# Design review: a nanobody against a Marinobacter STAS-like protein

The target was a STAS-like domain-containing protein from Marinobacter.

Target sequence: MNTEKYTINGCSLASRSAAVSEREKLASAISRGSVIIYDLSSVVSVSSSYADELFGVLVMQFGLDKVLDSLKVVGANKGVLRVIAEAMKERTTVNAA

Starting nanobody, numbered sequentially along the chain: QVQLQESGGGLVQPGGSLRLSCTASESVNDTIFIGWYRQISGKERELVARIEQDGPIIDYSDSVKGRFTITRDNTKNTVYLQMNSLKRGDTAVYYCNAFILGEDGLRQIWGQGTQVTVSS

Computed backbone of the complex, before any changes:
């Protein structure tokens, strides 16, 4: 088992295209069996659309349990965490919404 | 800090029923999902069922759909797993689990586990 550390750059996360780029990196690491430490300490805000494209789509692809086991979000403020949690929750009950 | 305590496991014949209980040590306002996982001997833990704390979402693994029902009693901080039509393949340690929004991030909290044995 390998641990990889990634830091998200930016304080206001809103661009779906940027979210896709981040998701592709994380998905690749999850596929090779890594545990990811994902540092969001610089992030002040995240839009629902960004959170869905990054975290929601990962949950759709791998399932909630795999994402929670593989991806450890650290340093995020409570507002950001709530947006992420809602995005992840929305994808746990519907495949390919 | 929330602690989860399971009960209700035991020995049952195939086709029988059991009801598991999971009680949280206090009301948890930041719980997103609470539910049940199981570990069949020699395998990794797997989802059995989970229920959204503050909404309508309920998620079951395919292997238990139609046989198991998860319910919640918020007045007792308790979640129940009604297990019907039990099969030998359901023999496992069953763990209560909560997915929560913690102070430092998104976390899971695990109970100690309760043994369910389905003997032929």
């Amino acid at each position: 088992m390998n641990t990889e550390k990634y830091t998200i750059n930016g304080c206001s996360l809103a661009s779906r295209s940027a979210a896709v780029s981040e998701r592709e990196k994380l998905a690749s690491a999850i596929s090779r069996g890594s545990v990811i430490i994902y540092d969001l300490s610089s992030v002040v805000s995240v839009s629902s659309s960004y959170a869905d494209e990054l975290f929601g789509v990962l949950v759709m692809q791998f399932g909630l349990d795999k994402v929670l086991d593989s991806l450890k979000v650290v340093g995020a403020n409570k507002g950001v965490l709530r947006v992420i949690a809602e995005a992840m929750k929305e994808r746990t009950t519907v495949n390919a919404a | 800090q929330v602690q989860l305590q399971e009960s209700g496991g035991g020995l049952v014949q195939p086709g029988g029923s059991l009801r598991l209980s999971c009680t949280a040590s206090e009301s948890v306002n930041d719980t997103i999902f609470i539910g049940w996982y199981r570990q069949i001997s020699g395998k990794e833990r797997e989802l059995v069922a989970r229920i959204e704390q503050d909404g309508p979402i309920i998620d079951y693994s395919d292997s238990v759909k139609g046989r198991f029902t998860i319910t919640r009693d918020n007045t007792k901080n308790t979640v129940y797993l009604q297990m019907n039509s039990l099969k030998r393949g359901d023999t496992a340690v069953y763990y209560c689990n909560a997915f929560i929004l913690g102070e430092d991030g998104l976390r899971q909290i695990w109970g100690q586990g309760t043994q369910v044995t389905v003997s032929s």

All structures and binding effects described here were computed, and none was measured.

## Trial 1: Asp104→Thr

Once Asp104→Thr was introduced into CDR3, the predicted interaction strengthened greatly. The aspartate had only grazed target Val73, Val74 and Gly75. Threonine rested against Gly75 and formed backbone-to-backbone hydrogen bonds with target Gly75 and Ala76. Since these bonds used the main chain, the uncharged residue probably helped by letting CDR3 settle against the target loop. This variant became the current lead.

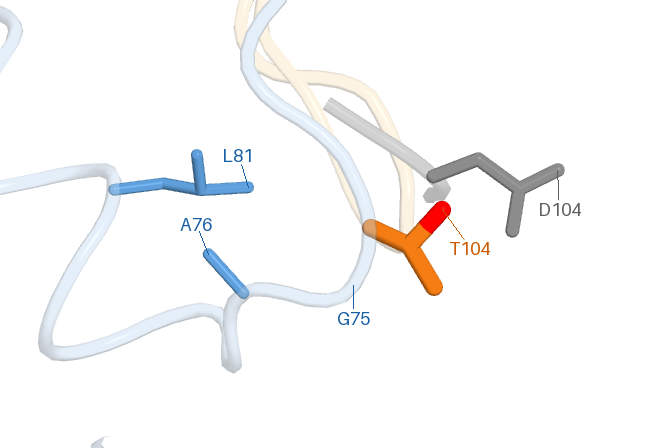
Asp104→Thr near target Gly75, Ala76 and Leu81, with the old side chain gray, the new one orange and target residues blue. In every panel, a dashed line is a polar contact in that particular model; the description keeps to bonds found in a majority of the models.

## Trial 2: Ile32→Leu

The Ile32→Leu variant looked like a far worse binder than the current lead in prediction. In CDR1, isoleucine had lain against target Ala85 and Lys89, whereas the leucine variant could not be placed reliably. The two side chains are the same size, which suggested that the position of the branch mattered beside this helix. Isoleucine stayed.

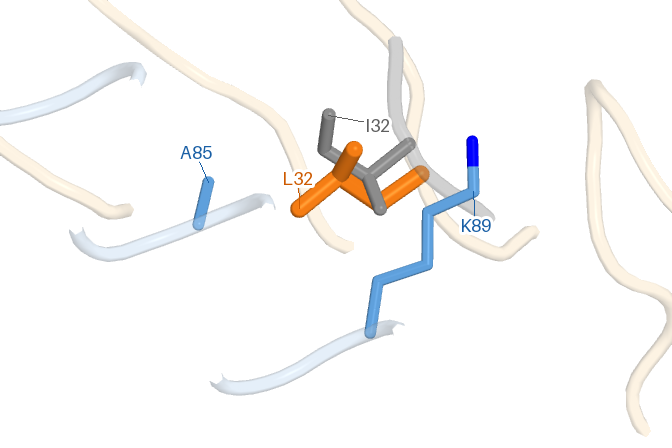
Ile32→Leu beside target Ala85 and Lys89.

## Trial 3: Glu103→Pro

Glu103→Pro was predicted to make the nanobody bind much worse, and was dropped. The CDR3 glutamate had brushed target Ala76, Lys78 and Leu81, while proline made no lasting contact. Next door, binder Thr104 lost its packing against target Gly75 and its backbone hydrogen bond with Ala76. Proline's rigid ring may have bent CDR3 away from the shape that pairing required.

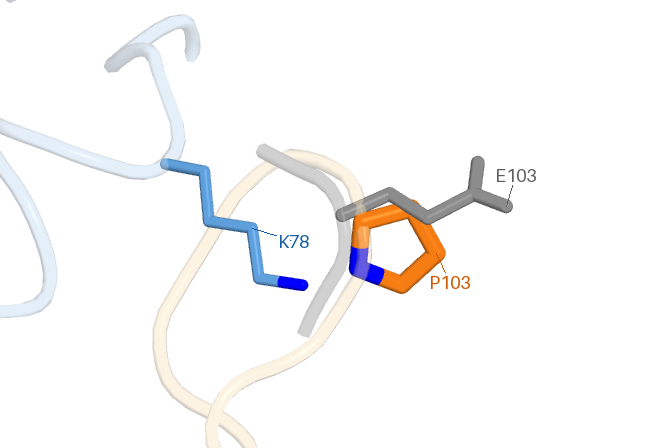
Glu103→Pro with target Lys78.

## Trial 4: Leu101→Lys

With Leu101→Lys in CDR3, modelled binding weakened sharply. Leucine had nestled among target Lys78, Leu81 and Arg82. Lysine instead touched target Ala85 and brought its positive charge close to Arg82, while binder Leu106 lost contact with target Met88. Charge repulsion and poorer nonpolar packing were both plausible causes. The substitution was discarded.

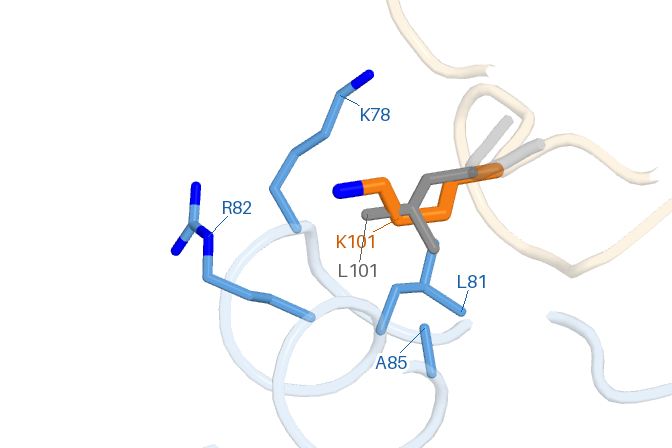
Leu101→Lys among target Lys78, Leu81, Arg82 and Ala85.

## Trial 5: Ile32→Val

The Ile32→Val variant emerged as a better predicted binder than the current lead, and replaced it. Valine kept the contact with target Lys89 but gave up the one with Ala85, so added contact did not explain the gain. It retains isoleucine's branching near the backbone with one carbon fewer, and may have fitted more easily against the helix.

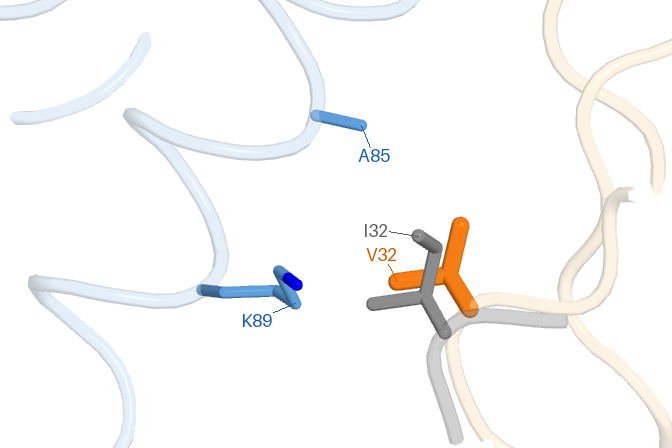
Ile32→Val beside target Ala85 and Lys89.

## Trial 6: Gly105→Ser

Gly105→Ser improved computed binding and was carried forward. The CDR3 glycine had skimmed target Val73, Ala76 and Leu81, and serine remained only marginally in touch with Val73 and Leu81. The contacts offered no clear reason for the improvement, although replacing a flexible glycine could have steadied the loop.

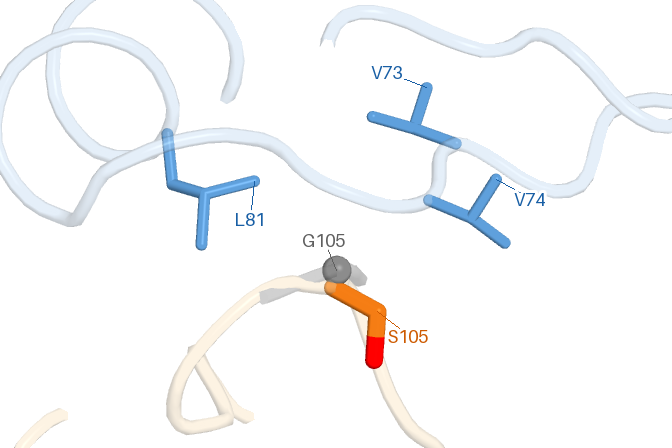
Gly105→Ser near target Val73, Val74 and Leu81.

## Trial 7: Arg50→Asp

After Arg50→Asp in CDR2, the predicted interaction was far weaker. Arginine had leaned on target Leu64 and formed a salt bridge with Asp65, but the variant had no dependable bound arrangement. The charge reversal presumably left one acid facing another and removed the long side chain that had reached Leu64. Arginine was retained.

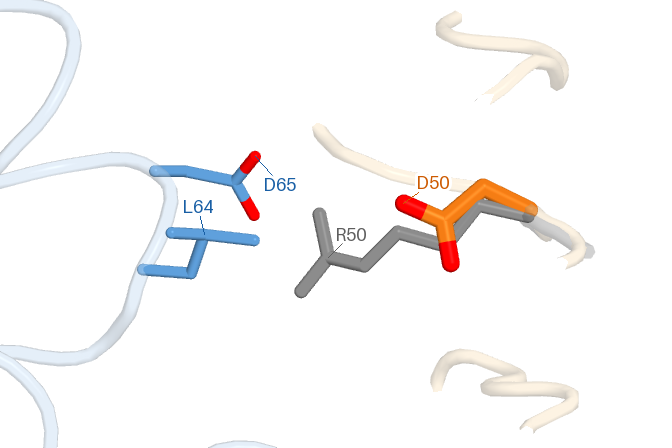
Arg50→Asp, overlaid on the earlier design's pose, with target Leu64 and Asp65.

## Trial 8: Thr104→Tyr

In prediction, the Thr104→Tyr variant looked neither better nor worse than the current lead. Tyrosine preserved the backbone hydrogen bonds with target Gly75 and Ala76, along with the packing against Gly75. That such different neutral side chains served about equally supported the idea that this position worked mainly through its backbone. Threonine remained.

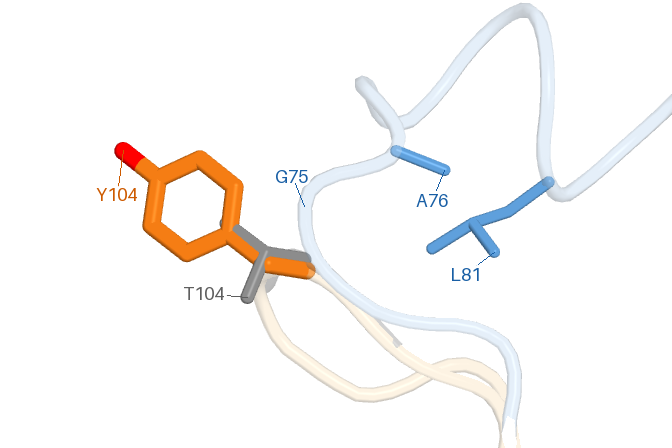
Thr104→Tyr near target Gly75, Ala76 and Leu81.

## Trial 9: Gln108→Met

Gln108→Met made the modelled binding much worse and was rejected. Both versions of this CDR3 residue lay against target Leu68, so the contacts did not account for the loss. Glutamine's polar amide may have suited the surroundings, which included target Asp65 and Asp69, better than a nonpolar methionine did.

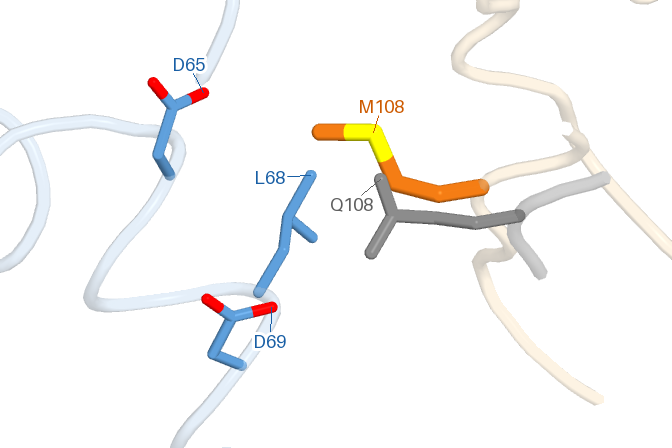
Gln108→Met with target Asp65, Leu68 and Asp69.

## Trial 10: Gly102→Thr

Once Gly102→Thr was in place, predicted binding weakened. Either residue at this CDR3 position made only glancing contact with target Lys78 and Leu81. Elsewhere, binder Ser105 gained a hydrogen bond to the backbone of target Val73, but binder Arg50 lost its salt bridge with target Asp65. A stiffer loop may have shifted the nanobody into an unfavorable trade. Glycine was kept.

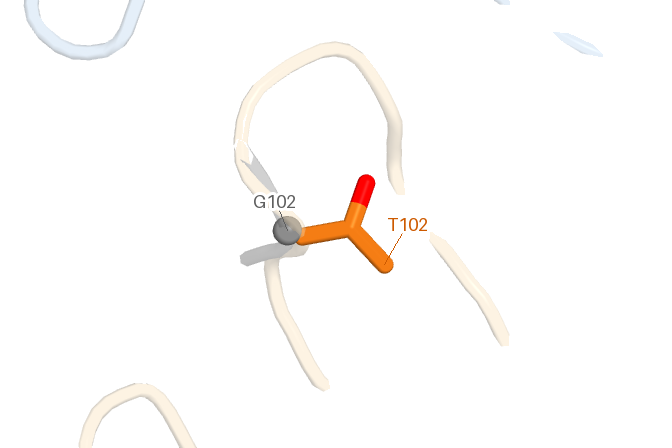
Gly102→Thr, with no target residue near enough to be drawn.

## Trial 11: Leu106→His

The Leu106→His variant was computed to be a far poorer binder than the current lead. Leucine in CDR3 had made hydrophobic contact with target Leu81, and with histidine the binding geometry became uncertain. A flat, polar ring was probably a poor match for this nonpolar patch. The substitution went no further.

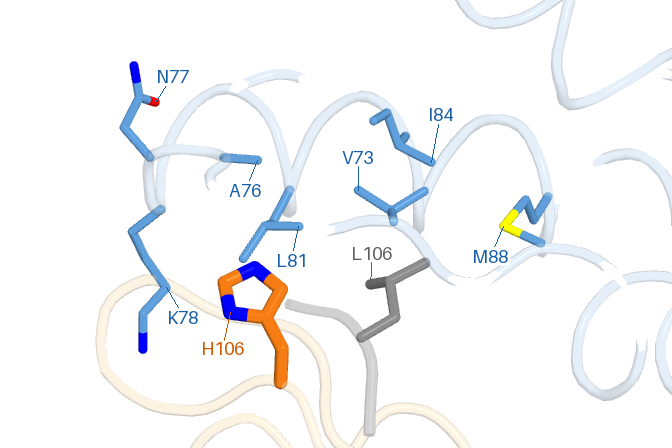
Leu106→His, overlaid on the earlier design's pose, with target Val73, Ala76, Asn77, Lys78, Leu81, Ile84 and Met88.

## Trial 12: Ser105→Tyr

Ser105→Tyr made little difference to predicted binding, and serine stayed. Like serine, tyrosine only brushed target Val73 and Leu81. New packing appeared between binder Arg50 and target Thr92, and between binder Phe99 and target Ala85 and Met88. However, binder Asp30 lost its salt bridge to target Arg82, and target Asp65 lost its hydrogen bond from binder Tyr37 and its salt bridge from Arg50. These changes may have roughly cancelled.

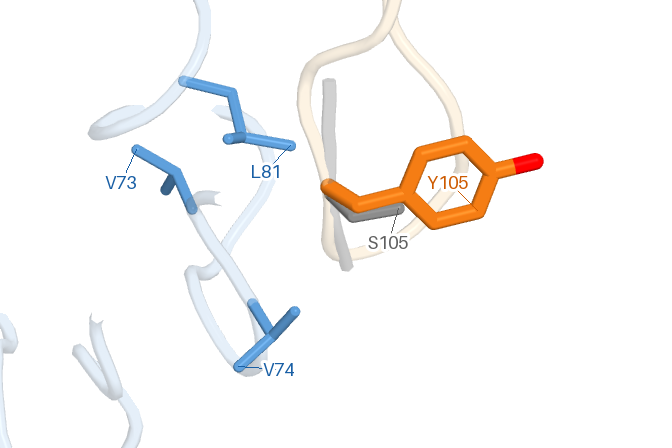
Ser105→Tyr near target Val73, Val74 and Leu81.

## Trial 13: Phe33→Ile

With Phe33→Ile in CDR1, computed binding persisted at about the same strength. Phenylalanine had spanned target Leu64, Lys89 and Thr92, whereas isoleucine reached only Lys89. Binder Arg50 gained a hydrogen bond to the backbone of target Lys89 and contact with Thr92, and binder Ser61 met target Val94.

The salt bridges from binder Asp30 to target Arg82 and from binder Arg50 to target Asp65 disappeared, as did binder Tyr37's hydrogen bond to Asp65. The new contacts apparently offset the losses without adding anything, and phenylalanine was retained.

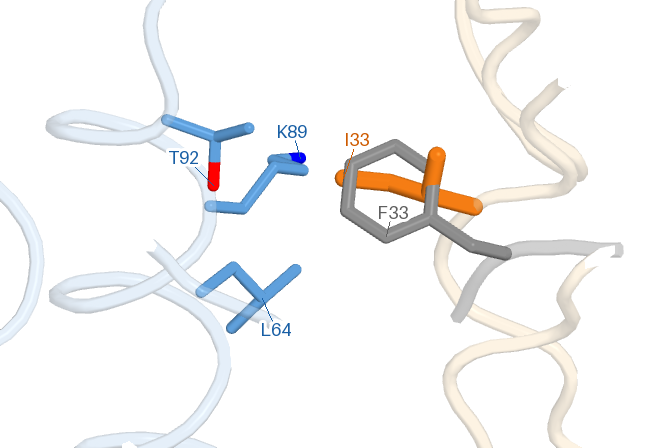
Phe33→Ile with target Leu64, Lys89 and Thr92.

## Trial 14: Leu101→Val

The Leu101→Val variant looked like a stronger predicted binder than the current lead, and took its place. Valine maintained the packing against target Lys78, Leu81 and Arg82, while binder Glu103 gained a salt bridge with target Lys78. The shorter nonpolar side chain may have given that charged pair room to meet.

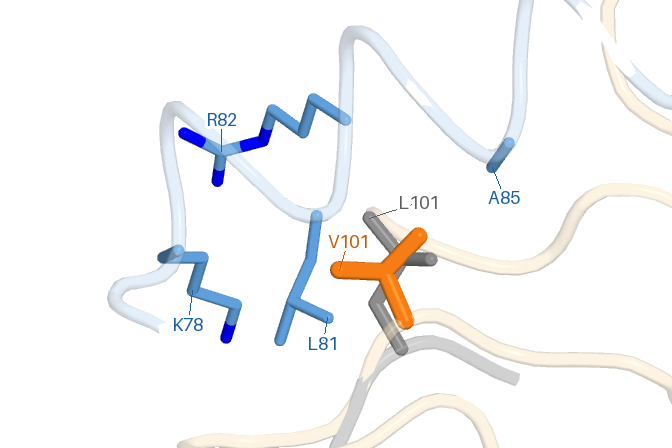
Leu101→Val among target Lys78, Leu81, Arg82 and Ala85.

## Trial 15: Phe33→Ile

Phe33→Ile, now tried alongside binder Val101, made predicted binding worse and was not kept. Isoleucine again held target Lys89 but lost Leu64 and Thr92. Binder Phe99 picked up target Leu64, Ala85 and Met88, but the earlier gains at binder Arg50 and Ser61 did not recur. A substitution that had been neutral in one design thus carried a cost in a nearly identical one.

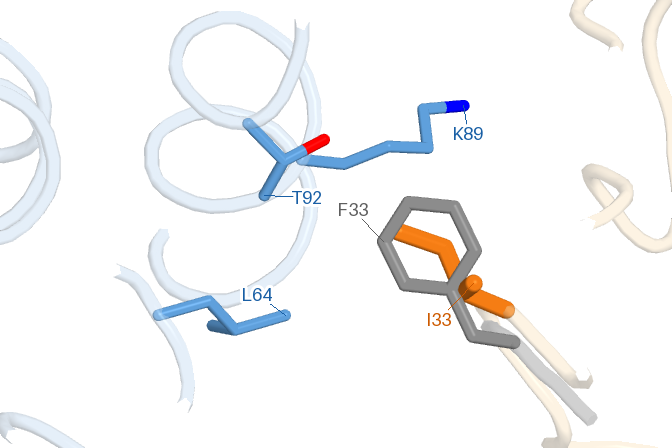
Phe33→Ile beside target Leu64, Lys89 and Thr92.

## Trial 16: Gly55→Thr

Once Gly55→Thr entered CDR2, the modelled interaction weakened. Neither residue engaged the target consistently, and a new hydrogen bond from binder Gln108 to target Asp69 did not explain a decline. Glycine may have allowed a backbone turn that threonine could not easily adopt. The current lead was unchanged.

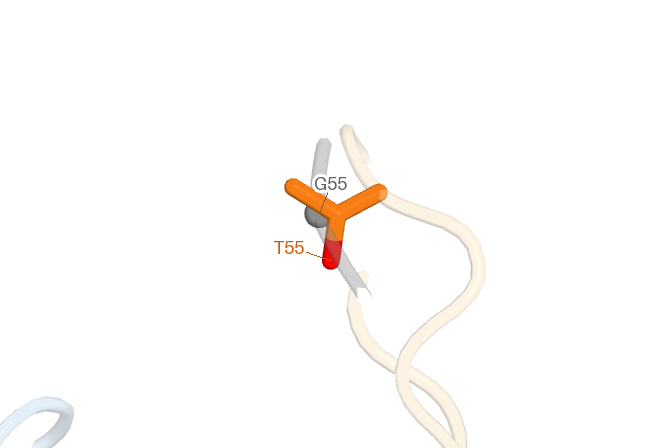
Gly55→Thr, with no target residue within drawing range.

## Trial 17: Gln108→Asn

The Gln108→Asn variant was predicted to bind less well than the current lead, and was set aside. Asparagine still touched target Leu68, leaving no obvious cause in the contacts. Taken with the methionine result, this suggested that the position benefited from both glutamine's amide and its reach.

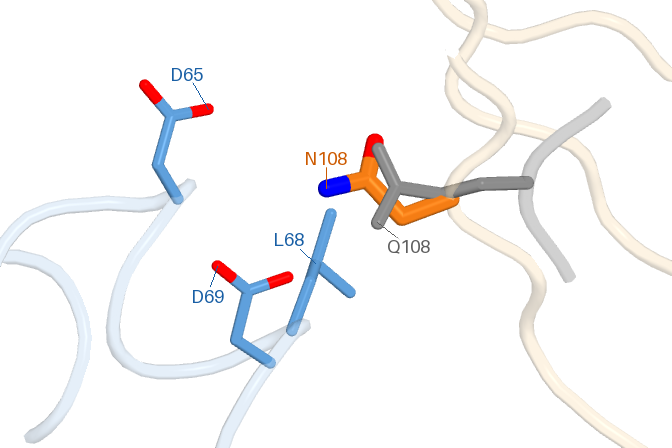
Gln108→Asn with target Asp65, Leu68 and Asp69.

## Trial 18: Phe33→Met

Phe33→Met lowered the expected affinity and was not adopted. Methionine kept contact with target Lys89 but not with Leu64 or Thr92. Binder Phe99 gained contact with target Leu64 and Ala85, apparently without making up the difference. A flexible hydrophobic chain seemed unable to replace the broad face of the aromatic ring.

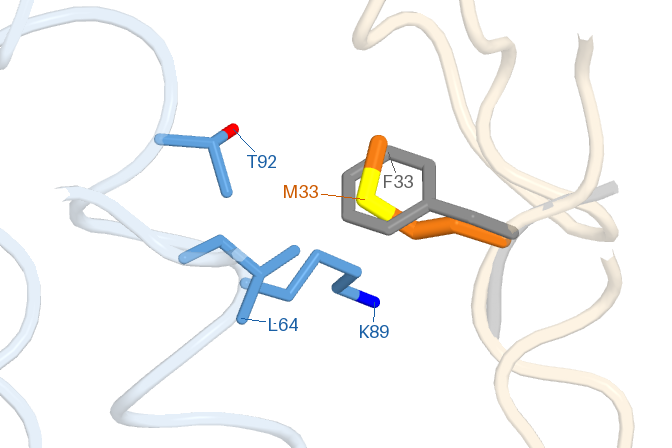
Phe33→Met with target Leu64, Lys89 and Thr92.

## Trial 19: Val32→Phe

After Val32→Phe, the predicted interaction weakened greatly, and valine stayed. Phenylalanine added target Ala85 to the existing Lys89 contact, and binder Leu106 reached target Met88. However, binder Glu52 came close to the like-charged target Glu86, and binder Gln108 lost target Leu68. The bulky ring probably pushed the nanobody into a less favorable position.

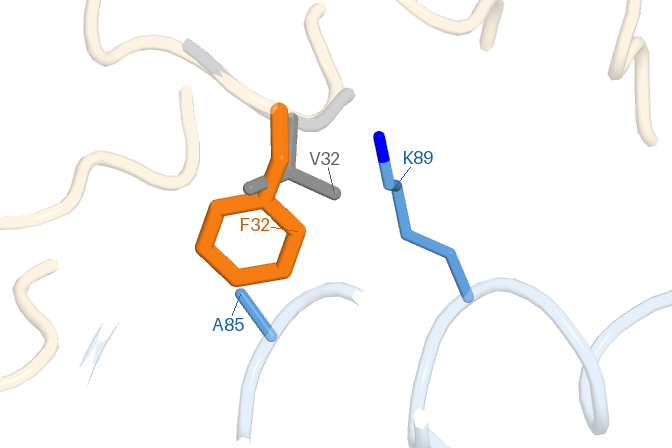
Val32→Phe beside target Ala85 and Lys89.

## The final design and what the target wants

The best design carried Ile32→Val + Leu101→Val + Asp104→Thr + Gly105→Ser and was predicted to bind far better than the starting nanobody.

Final sequence: QVQLQESGGGLVQPGGSLRLSCTASESVNDTVFIGWYRQISGKERELVARIEQDGPIIDYSDSVKGRFTITRDNTKNTVYLQMNSLKRGDTAVYYCNAFIVGETSLRQIWGQGTQVTVSS

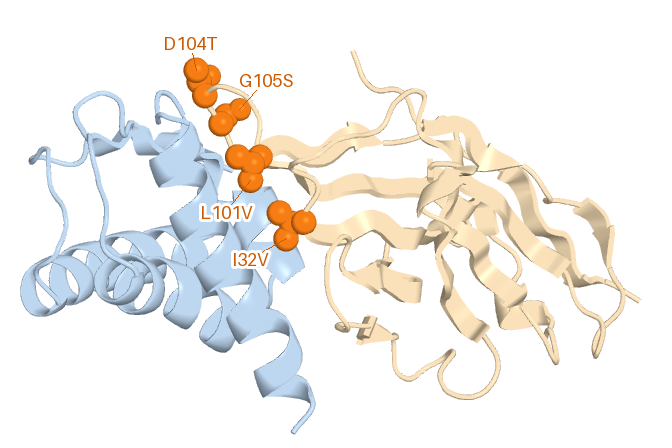
The final complex, with the target pale blue, the binder pale orange and side chains that differ from the start as orange spheres.

The predictions favored a CDR3 whose backbone paired with target Gly75 and Ala76, with a neutral threonine or tyrosine at binder position 104. Beside it, serine at 105 outperformed glycine, and tyrosine added nothing further. Against the target's helical surface, they favored compact valines at binder positions 32 and 101, an aromatic ring at 33, leucine at 106 against target Leu81, and glutamine at 108 against target Leu68.

Complementary charges accompanied this packing. Binder Asp30 paired with target Lys78 and Arg82, binder Glu103 with target Lys78, binder Glu52 with target Lys89, and binder Arg50 with target Asp65. Binder Tyr37, Ile57 and Phe99 also sat in the interface but were never varied.

The predictions disfavored leucine or phenylalanine at binder position 32, an acid at 50, a positive charge at 101, proline at 103, histidine at 106, and threonine in place of Gly55 or Gly102. Added packing alone was a poor guide, because it brought no predicted gain when established contacts were lost in exchange.